# Substitutions in a nanobody directed at a probable branched-chain-amino-acid aminotransferase

Target sequence: MIIARVTRRNELSPLHAVKSLNYLDNILARQEAAAQGADDALLLNTRGRVAESTIANLFVVIGNMLLTPPVCEGALPGIMRAEVLREHGSEMNLSEEDLAQAQEIFLTSSLGIRSVSHLEGRELPATFPVAESLRASLGLL

Starting nanobody sequence: EVQLVESGGGLVQAGESLRLSCAASGSIYENDFMGWYRQPPGKQREGVAAINQKDYKMYAESVKGRFAISKANAKNTVYLQMNSLRPEDTAVYYCKVDRLLTSYWGQGTQVTVSS

Backbone model:
Amino acid sequence: MIIARVTRRNELSPLHAVKSLNYLDNILARQEAAAQGADDALLLNTRGRVAESTIANLFVVIGNMLLTPPVCEGALPGIMRAEVLREHGSEMNLSEEDLAQAQEIFLTSSLGIRSVSHLEGRELPATFPVAESLRASLGLL
Amino acid sequence: EVQLVESGGGLVQAGESLRLSCAASGSIYENDFMGWYRQPPGKQREGVAAINQKDYKMYAESVKGRFAISKANAKNTVYLQMNSLRPEDTAVYYCKVDRLLTSYWGQGTQVTVSS
């Protein structure tokens, strides 16, 4: 996964929470990812903070904290994101510097929970214990 | 198990300061975060600040530069120094310990900022 630089999620627009209206941002970010040989792109908001990926909400594990950007940062209020937050984790603003501290990153979508192996060419740890535990507790797989 | 007791809430005028304290009983692990969340009237709970045992700190953008989180290593106590308070900072402030998929919460302390 790369961090998209060609476009940003406009967290200040009242329309950012409408999935179909993010379509052009997602196209541009996916084109940038494909040009770099990546499967997906992480979108930053207008303040340079993490919003979501082109296809999913993002969660990060930093130490013993499980975090996801709040909806007001430009994230869609996904159903799987809500299921995780019901029992686990917290919303908090995330910078690119915070991403550098993460030992695990995963994506949530209607298709479930998907671990991230690389961010900006950096290899993340090969084990995904938090994502595996959440899949088990939510009956996924 | 971890039990959390908050203190230091109250009523202040805009522009004033408050200091919140949270004392944890039980063991706090090296990678645990201790932090503060707040629930404004009629709104969802939101993250304010967090700190781990290695002094790694995180802040919500709305409080950056005004609030400072710190800890007393010997006492498993976390402090939130809240400066330049605004009416929108009015909320119940909760202490939290994040231990991966397990969280421990305090009962909360009311902070009210009048204009």
């Amino acid at each position: 996964m790369i961090i998209a630089r060609v476009t940003r999620r406009n967290e200040l627009s009242p329309l950012h929470a409408v999935k179909s209206l993010n379509y052009l941002d997602n196209i541009l970010a996916r084109q940038e990812a494909a040009a770099q040989g990546a499967d997906d792109a992480l979108l930053l908001n207008t303040r340079g903070r993490v919003a979501e990926s082109t296809i999913a909400n993002l969660f990060v594990v930093i130490g013993n904290m499980l975090l996801t950007p709040p909806v007001c940062e430009g994230a869609l209020p996904g159903i799987m994101r809500a299921e995780v937050l019901r029992e686990h984790g917290s919303e908090m603003n995330l910078s690119e510097e915070d991403l550098a501290q993460a030992q695990e990153i995963f994506l949530t979508s209607s298709l479930g929970i998907r671990s991230v192996s690389h961010l900006e060419g950096r290899e993340l740890p090969a084990t995904f214990p938090v994502a595996e535990s959440l899949r088990a507790s939510l009956g996924l797989l | 198990e971890v039990q959390l007791v908050e203190s230091g809430g109250g009523l202040v005028q805009a522009g004033e300061s408050l200091r919140l304290s949270c004392a944890a009983s039980g063991s706090i692990y090296e990678n645990d975060f201790m932090g503060w969340y707040r629930q404004p009237p009629g709104k969802q709970r939101e993250g304010v600040a967090a700190i781990n045992q290695k002094d790694y700190k995180m802040y919500a953008e709305s409080v950056k530069g005004r609030f400072a989180i710190s800890k007393a290593n010997a006492k498993n106590t976390v402090y939130l120094q809240m400066n330049s308070l605004r009416p929108e900072d009015t909320a119940v402030y909760y202490c939290k310990v994040d231990r991966l998929l397990t969280s421990y919460w305090g009962q909360g302390t009311q902070v009210t900022v009048s204009s």

The target was a probable branched-chain-amino-acid aminotransferase from Hyphomicrobiales, possibly just one domain of it, and the binder was a 115-residue nanobody (VHH). Numbering runs sequentially along each chain, without an antibody numbering scheme. All structures here were computed, so every effect on binding is a prediction rather than a measurement.

The site centered on the target's hydrophobic strand residues I62, M65 and L67, its G63–N64 turn and its loop from H88 to L94. At the start, binder F33, A50, Y56 and M58 covered the hydrophobic patch, while binder Y37 and K96 hydrogen-bonded to target S90. Binder N31, D32 and L100 formed hydrogen bonds with target N64.

Each design was made from the best one so far, called the parent. Below, residues belong to the binder unless marked as the target's.

## Design 1: D98->Y

The CDR3 substitution D98->Y left predicted binding essentially unchanged. Tyrosine rested against target M65, as aspartate had, while framework Y37 lost its packing against target S90. The larger ring found no new partner, and the starting design remained the parent.

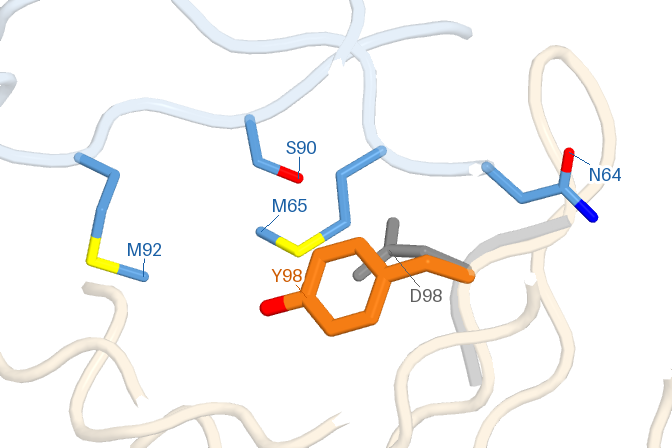
D98->Y near target N64, M65, S90 and M92, with the old side chain in gray, the new one in orange and target residues in blue. Dashes in these pictures mark polar contacts in a single prediction; the text counts only contacts that most of the models share.

## Design 2: F33->I

F33->I, in CDR1, produced a large predicted loss. Phenylalanine had lain against target I62 and M65, whereas the variant could not be placed reliably on the target. Isoleucine is also hydrophobic, but its shorter, branched shape may not cover the patch as a flat ring does.

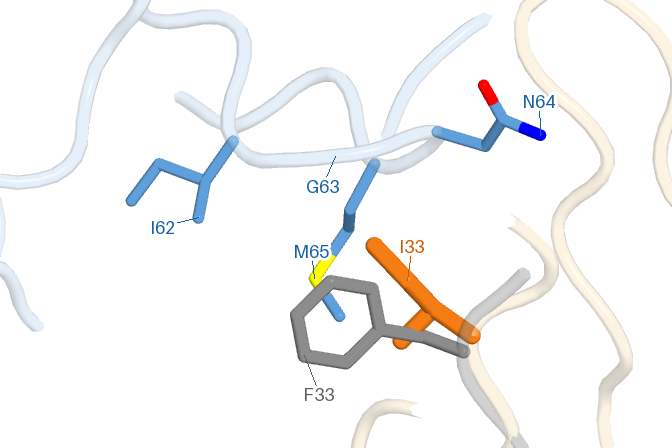
F33->I laid onto the parent's pose, beside target I62, G63, N64 and M65.

## Design 3: N31->H + F33->W + L100->M

The calculation strongly disfavored N31->H + F33->W + L100->M. In the parent, N31 in CDR1 and L100 in CDR3 made backbone hydrogen bonds with target N64, and F33 sat on the hydrophobic patch. No dependable pose emerged for the variant. Tryptophan may have been too bulky, but its effect could not be separated from those of the other substitutions.

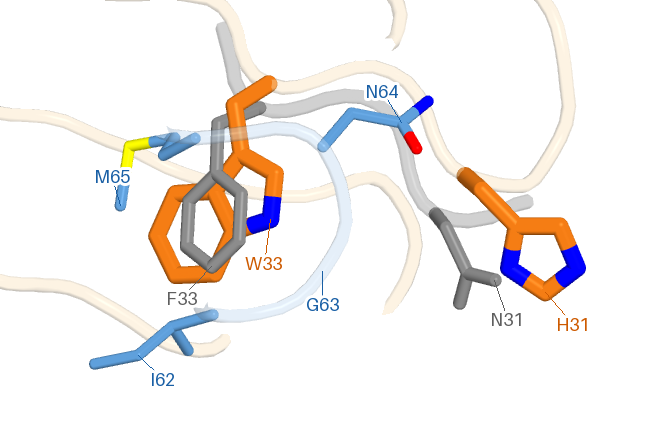
F33->W and N31->H with target I62, G63, N64 and M65.

## Design 4: N31->Y + N52->S + L101->K

N31->Y + N52->S + L101->K, one substitution in each CDR, gave a predicted gain and became the parent. The binder shifted on the target. S52 settled against target G63 and M65, where asparagine had made no lasting contact. Y31 gave up the contacts of N31 with target G63 and N64. K101 only grazed target E87 and S137, whereas leucine had engaged target H88 and L134.

Elsewhere, F33 left target I62 and reached target L67 and S90. Y37 moved its hydrogen bond from target S90 to the backbone of target E91, and D32 lost its bond to target N64. The small serine may have let CDR2 approach the turn, although the gain can be credited only to the combination.

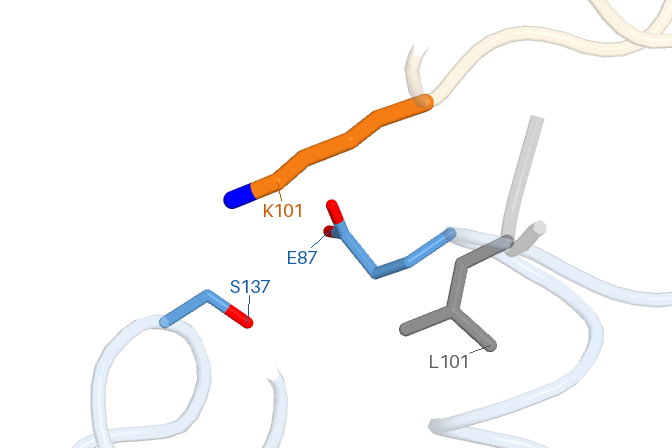
L101->K near target E87 and S137, with the old binder laid onto the new pose.

## Design 5: S103->A

S103->A, in CDR3, was favored by the calculation and carried forward. Serine had only brushed target G89, and alanine had no stable target contact. Nearby, however, L100 now packed against target H88, and K101 formed a backbone-to-backbone hydrogen bond with target E87, while M58 lost contact with target M92. Removing the hydroxyl may have acted indirectly, letting CDR3 lie better along the target.

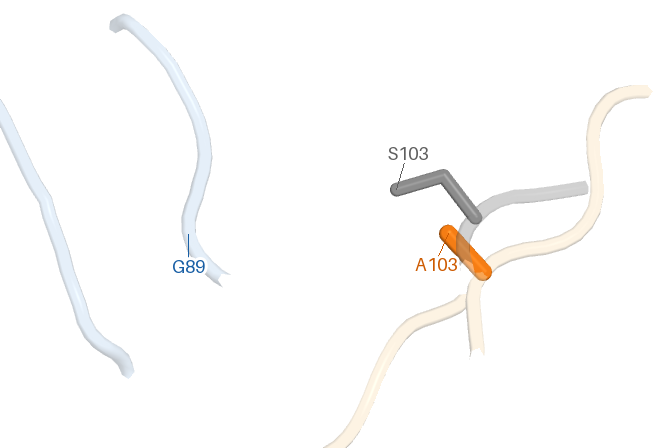
S103->A beside target G89.

## Design 6: I51->F + Y56->K + L100->F

A large predicted loss followed I51->F + Y56->K + L100->F. In the parent's CDR2, I51 was marginally in touch with target M65, while Y56 lay against target I62 and Q101 and hydrogen-bonded to target D98. L100 rested on target H88. The variant had no trustworthy pose. A charge beside the hydrophobic patch, or either added ring, could have been responsible.

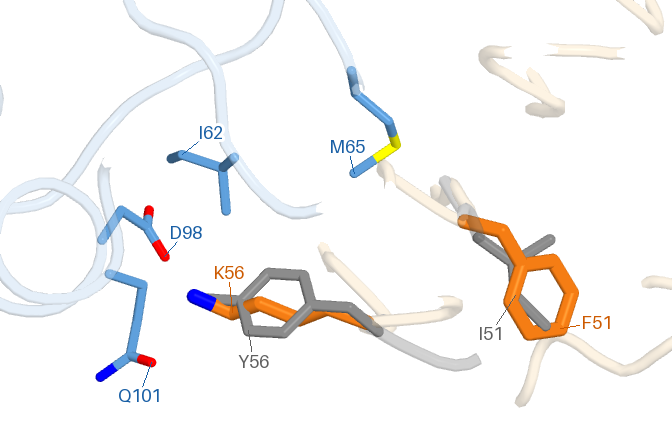
Y56->K and I51->F laid onto the parent's pose, with target I62, M65, D98 and Q101.

## Design 7: A50->N

The single CDR2 substitution A50->N was heavily disfavored by the calculation. Alanine had packed against target M92, and with asparagine the binder's placement became uncertain. A larger, polar amide probably fitted poorly against this hydrophobic surface, where it would shed water with little hydrogen bonding in return.

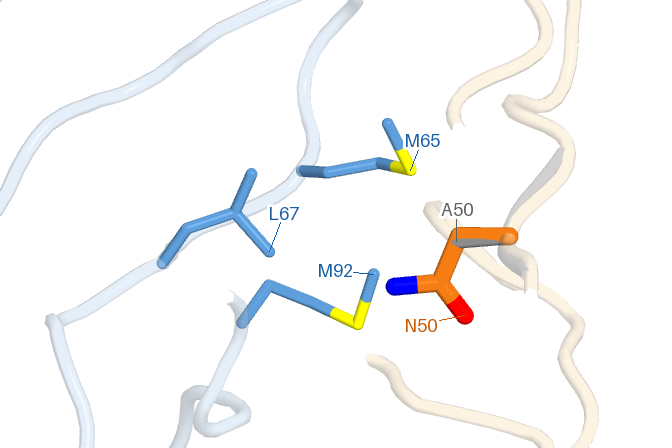
A50->N superimposed on the parent's pose, among target M65, L67 and M92.

## Design 8: F33->Y + Y56->R + L100->D

Combining F33->Y + Y56->R + L100->D led to a large predicted loss. F33 had covered target M65, L67 and S90, Y56 had met target I62, D98 and Q101, and L100 had leaned on target H88. Each substitution added polarity or charge at a packing position, a plausible cost. With no convincing pose for the variant, none could be singled out.

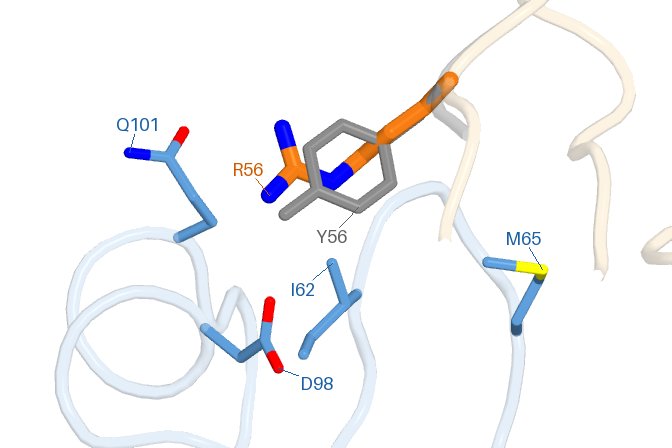
Y56->R laid onto the parent's pose, near target I62, M65, D98 and Q101.

## Design 9: T102->S

T102->S, in CDR3, brought a predicted gain, making this design the new parent. Both threonine and serine merely skimmed target E87. The new contacts appeared in CDR2: A50 packed against target M65, S52 hydrogen-bonded to the backbone of target G63, and Y56 rested on that same glycine. Losing a methyl group may have let the whole binder settle differently, though the local contacts did not show how.

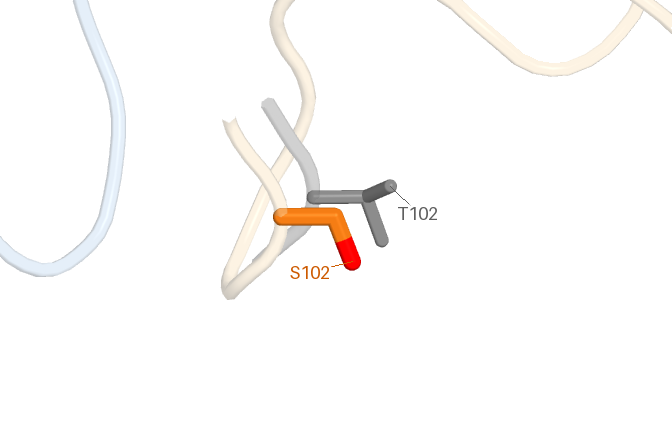
T102->S, with no target residue close enough to be drawn.

## Design 10: D32->N + Y56->D + R99->G

D32->N + Y56->D + R99->G was strongly disfavored by the calculation. D32 had lightly touched target N64, M65 and H88, and R99 had done likewise with target E87 and H88. Only Y56 had packed firmly, against target I62 and G63. The variant could not be positioned with confidence. Exchanging that ring for a short carboxylate may have hurt, as may the flexibility that glycine brings to CDR3.

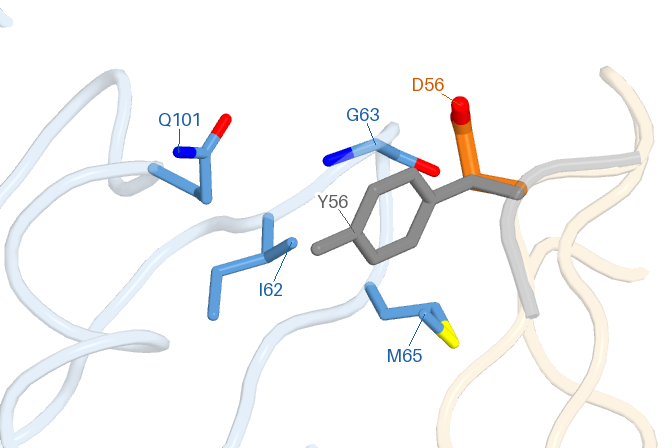
Y56->D with target I62, G63, M65 and Q101.

## Design 11: D98->Y

On the current parent, D98->Y caused a large predicted loss. Aspartate now sat against target G89 and hydrogen-bonded to its backbone. Tyrosine packed against target H88 and G89 but lacked that bond, which extra surface contact apparently could not replace. The same substitution had been neutral in design 1, when the aspartate had no hydrogen bond to the target to lose. A position's tolerance can therefore change as the pose changes.

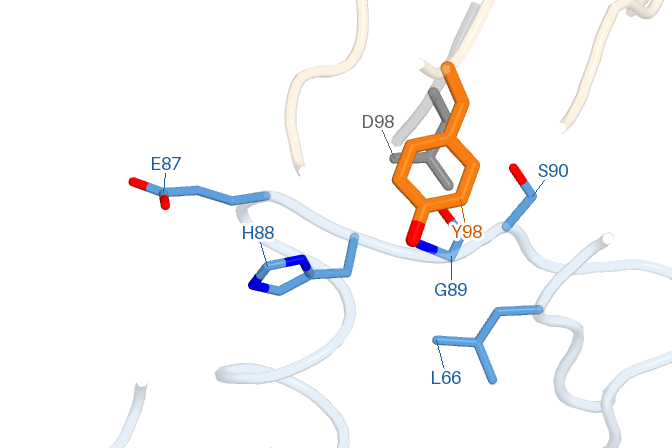
D98->Y alongside target E87, H88, G89 and S90.

## Design 12: S52->Y

The calculation sharply disfavored S52->Y. Serine had fitted against target M65 while bonding to the backbone of target G63, and the tyrosine variant yielded no reliable arrangement. So close to the target's backbone, there was probably too little room for an aromatic ring.

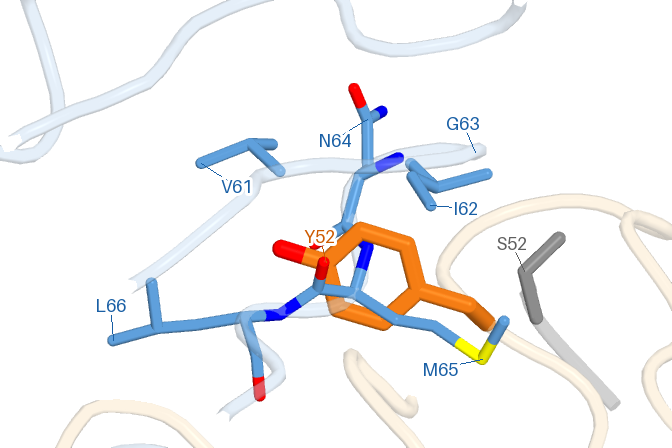
S52->Y overlaid on the parent's pose, with target residues V61 through L66.

## Design 13: D32->W + Y56->S + K101->L

With D32->W + Y56->S + K101->L, the predicted loss was large. The substitutions put bulk at a lightly contacting CDR1 position, removed the ring that lay on target I62 and G63, and replaced the lysine whose backbone bonded to target E87. Leucine could in principle make the same backbone bond, but the variant's pose was too uncertain to tell, and the cause remained unresolved.

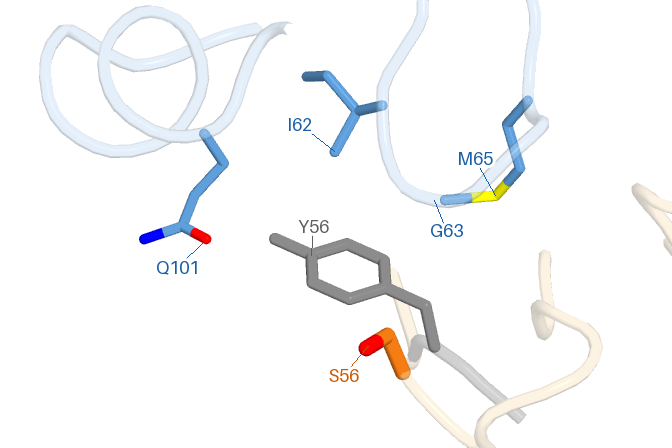
Y56->S near target I62, G63, M65 and Q101.

## Design 14: S52->T

S52->T resulted in a large predicted loss. Threonine stayed against target M65 but lost the hydrogen bond to target G63. Y56 also left that glycine and gained a hydrogen bond to target D98. Across the interface, K96 lost its bond to the backbone of target G89, and binder D98 stopped packing there. The added methyl group may have nudged the binder out of place, consistent with the tight space suggested by S52->Y.

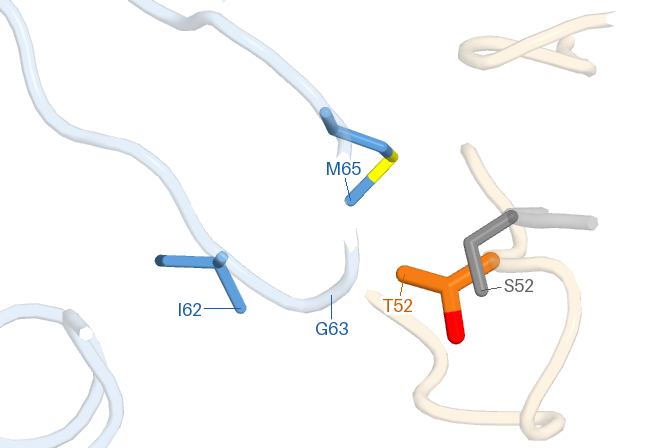
S52->T beside target I62, G63 and M65.

## Design 15: A50->M

A50->M was strongly disfavored by the calculation. Alanine had been tucked against target M65, and no credible pose was found with methionine. Since both polar asparagine and hydrophobic methionine fared badly, size was probably the main constraint at this position.

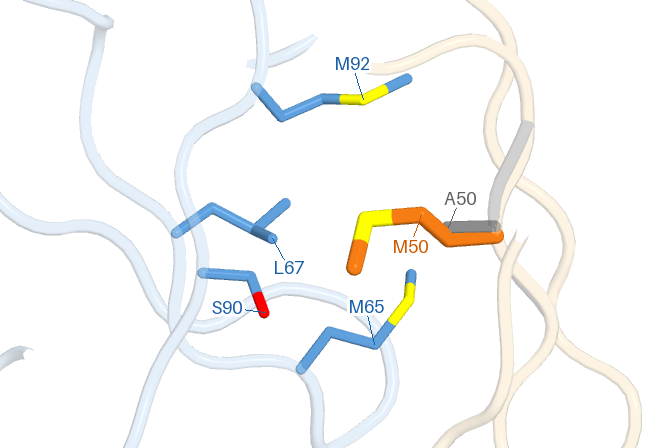
A50->M laid onto the parent's pose, with target M65, L67, S90 and M92.

## Design 16: S102->W

A large predicted loss came with S102->W. Tryptophan, like serine, made only glancing contact with target E87, but binder D98 no longer packed against target G89. These small contact changes did not fully explain the result. Serine had also outperformed threonine here, suggesting that a small side chain helps CDR3 adopt a suitable shape.

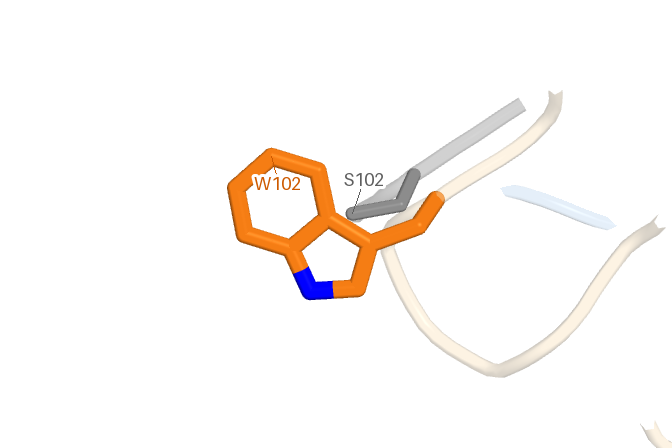
S102->W, with no target residue near enough to appear.

## Design 17: Y56->L

Y56->L made no appreciable difference to predicted binding, and the parent was retained. Leucine kept the contact with target I62 but not with target G63. A50 lost its packing on target M65, and S52 its hydrogen bond to target G63. A nonaromatic hydrophobic side chain thus seemed sufficient at position 56. The result also suggested that losing the S52 hydrogen bond was not the whole explanation for design 14.

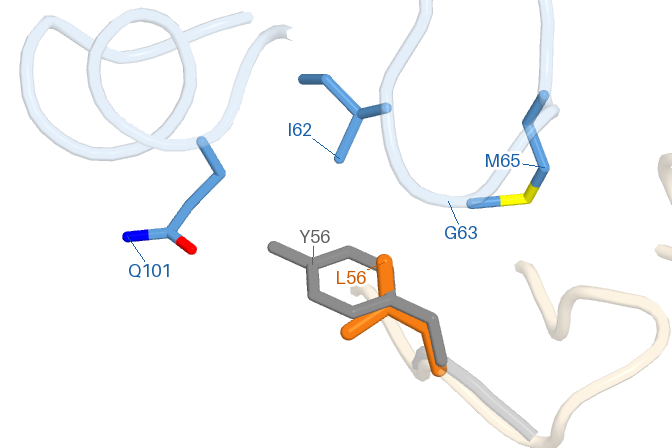
Y56->L with target I62, G63, M65 and Q101.

## The final design

Design 9 was the best overall, carrying N31->Y + N52->S + L101->K + T102->S + S103->A. It showed a large predicted gain over the start, and its interface was modeled with moderate confidence.

Final nanobody sequence: EVQLVESGGGLVQAGESLRLSCAASGSIYEYDFMGWYRQPPGKQREGVAAISQKDYKMYAESVKGRFAISKANAKNTVYLQMNSLRPEDTAVYYCKVDRLKSAYWGQGTQVTVSS

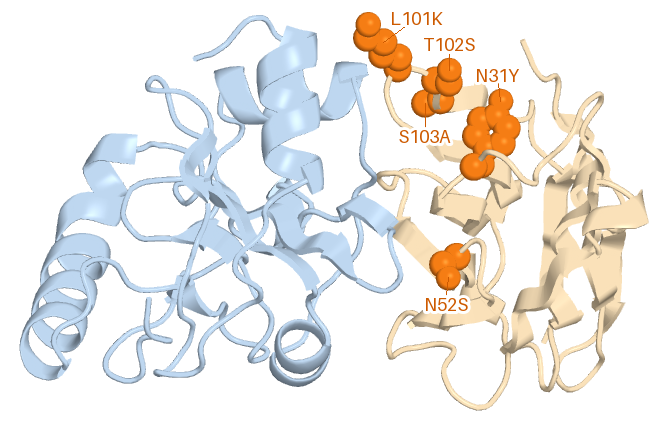
The whole final complex, with the target in pale blue, the binder in pale orange and side chains that differ from the start as orange spheres.

## What this target wants from a binder

The predictions favored a closely fitted cover over target I62, M65 and L67. F33 and M58 supplied hydrophobic packing on target M65 and L67, while either tyrosine or leucine at position 56 served against target I62. Small side chains were preferred beside them: alanine at 50 and serine at 52.

Along the target's E87–E91 stretch, the favored design relied largely on hydrogen bonds to backbone. Y37 reached target E91, the charged K96 and D98 side chains met target G89, and K96 also bonded to target S90. The K101 backbone paired with that of target E87, and L100 added packing on target H88. Serine at 102 and alanine at 103 were favored despite scarcely meeting the target, probably through their influence on CDR3.

The predictions argued against added bulk at 50, 52 or 102, isoleucine at 33, and tyrosine at 98 once the aspartate was bonded to the target's loop. Charged or small polar residues at 56, and larger rings at 33, also deserve caution, although they were disfavored only in combination with other substitutions.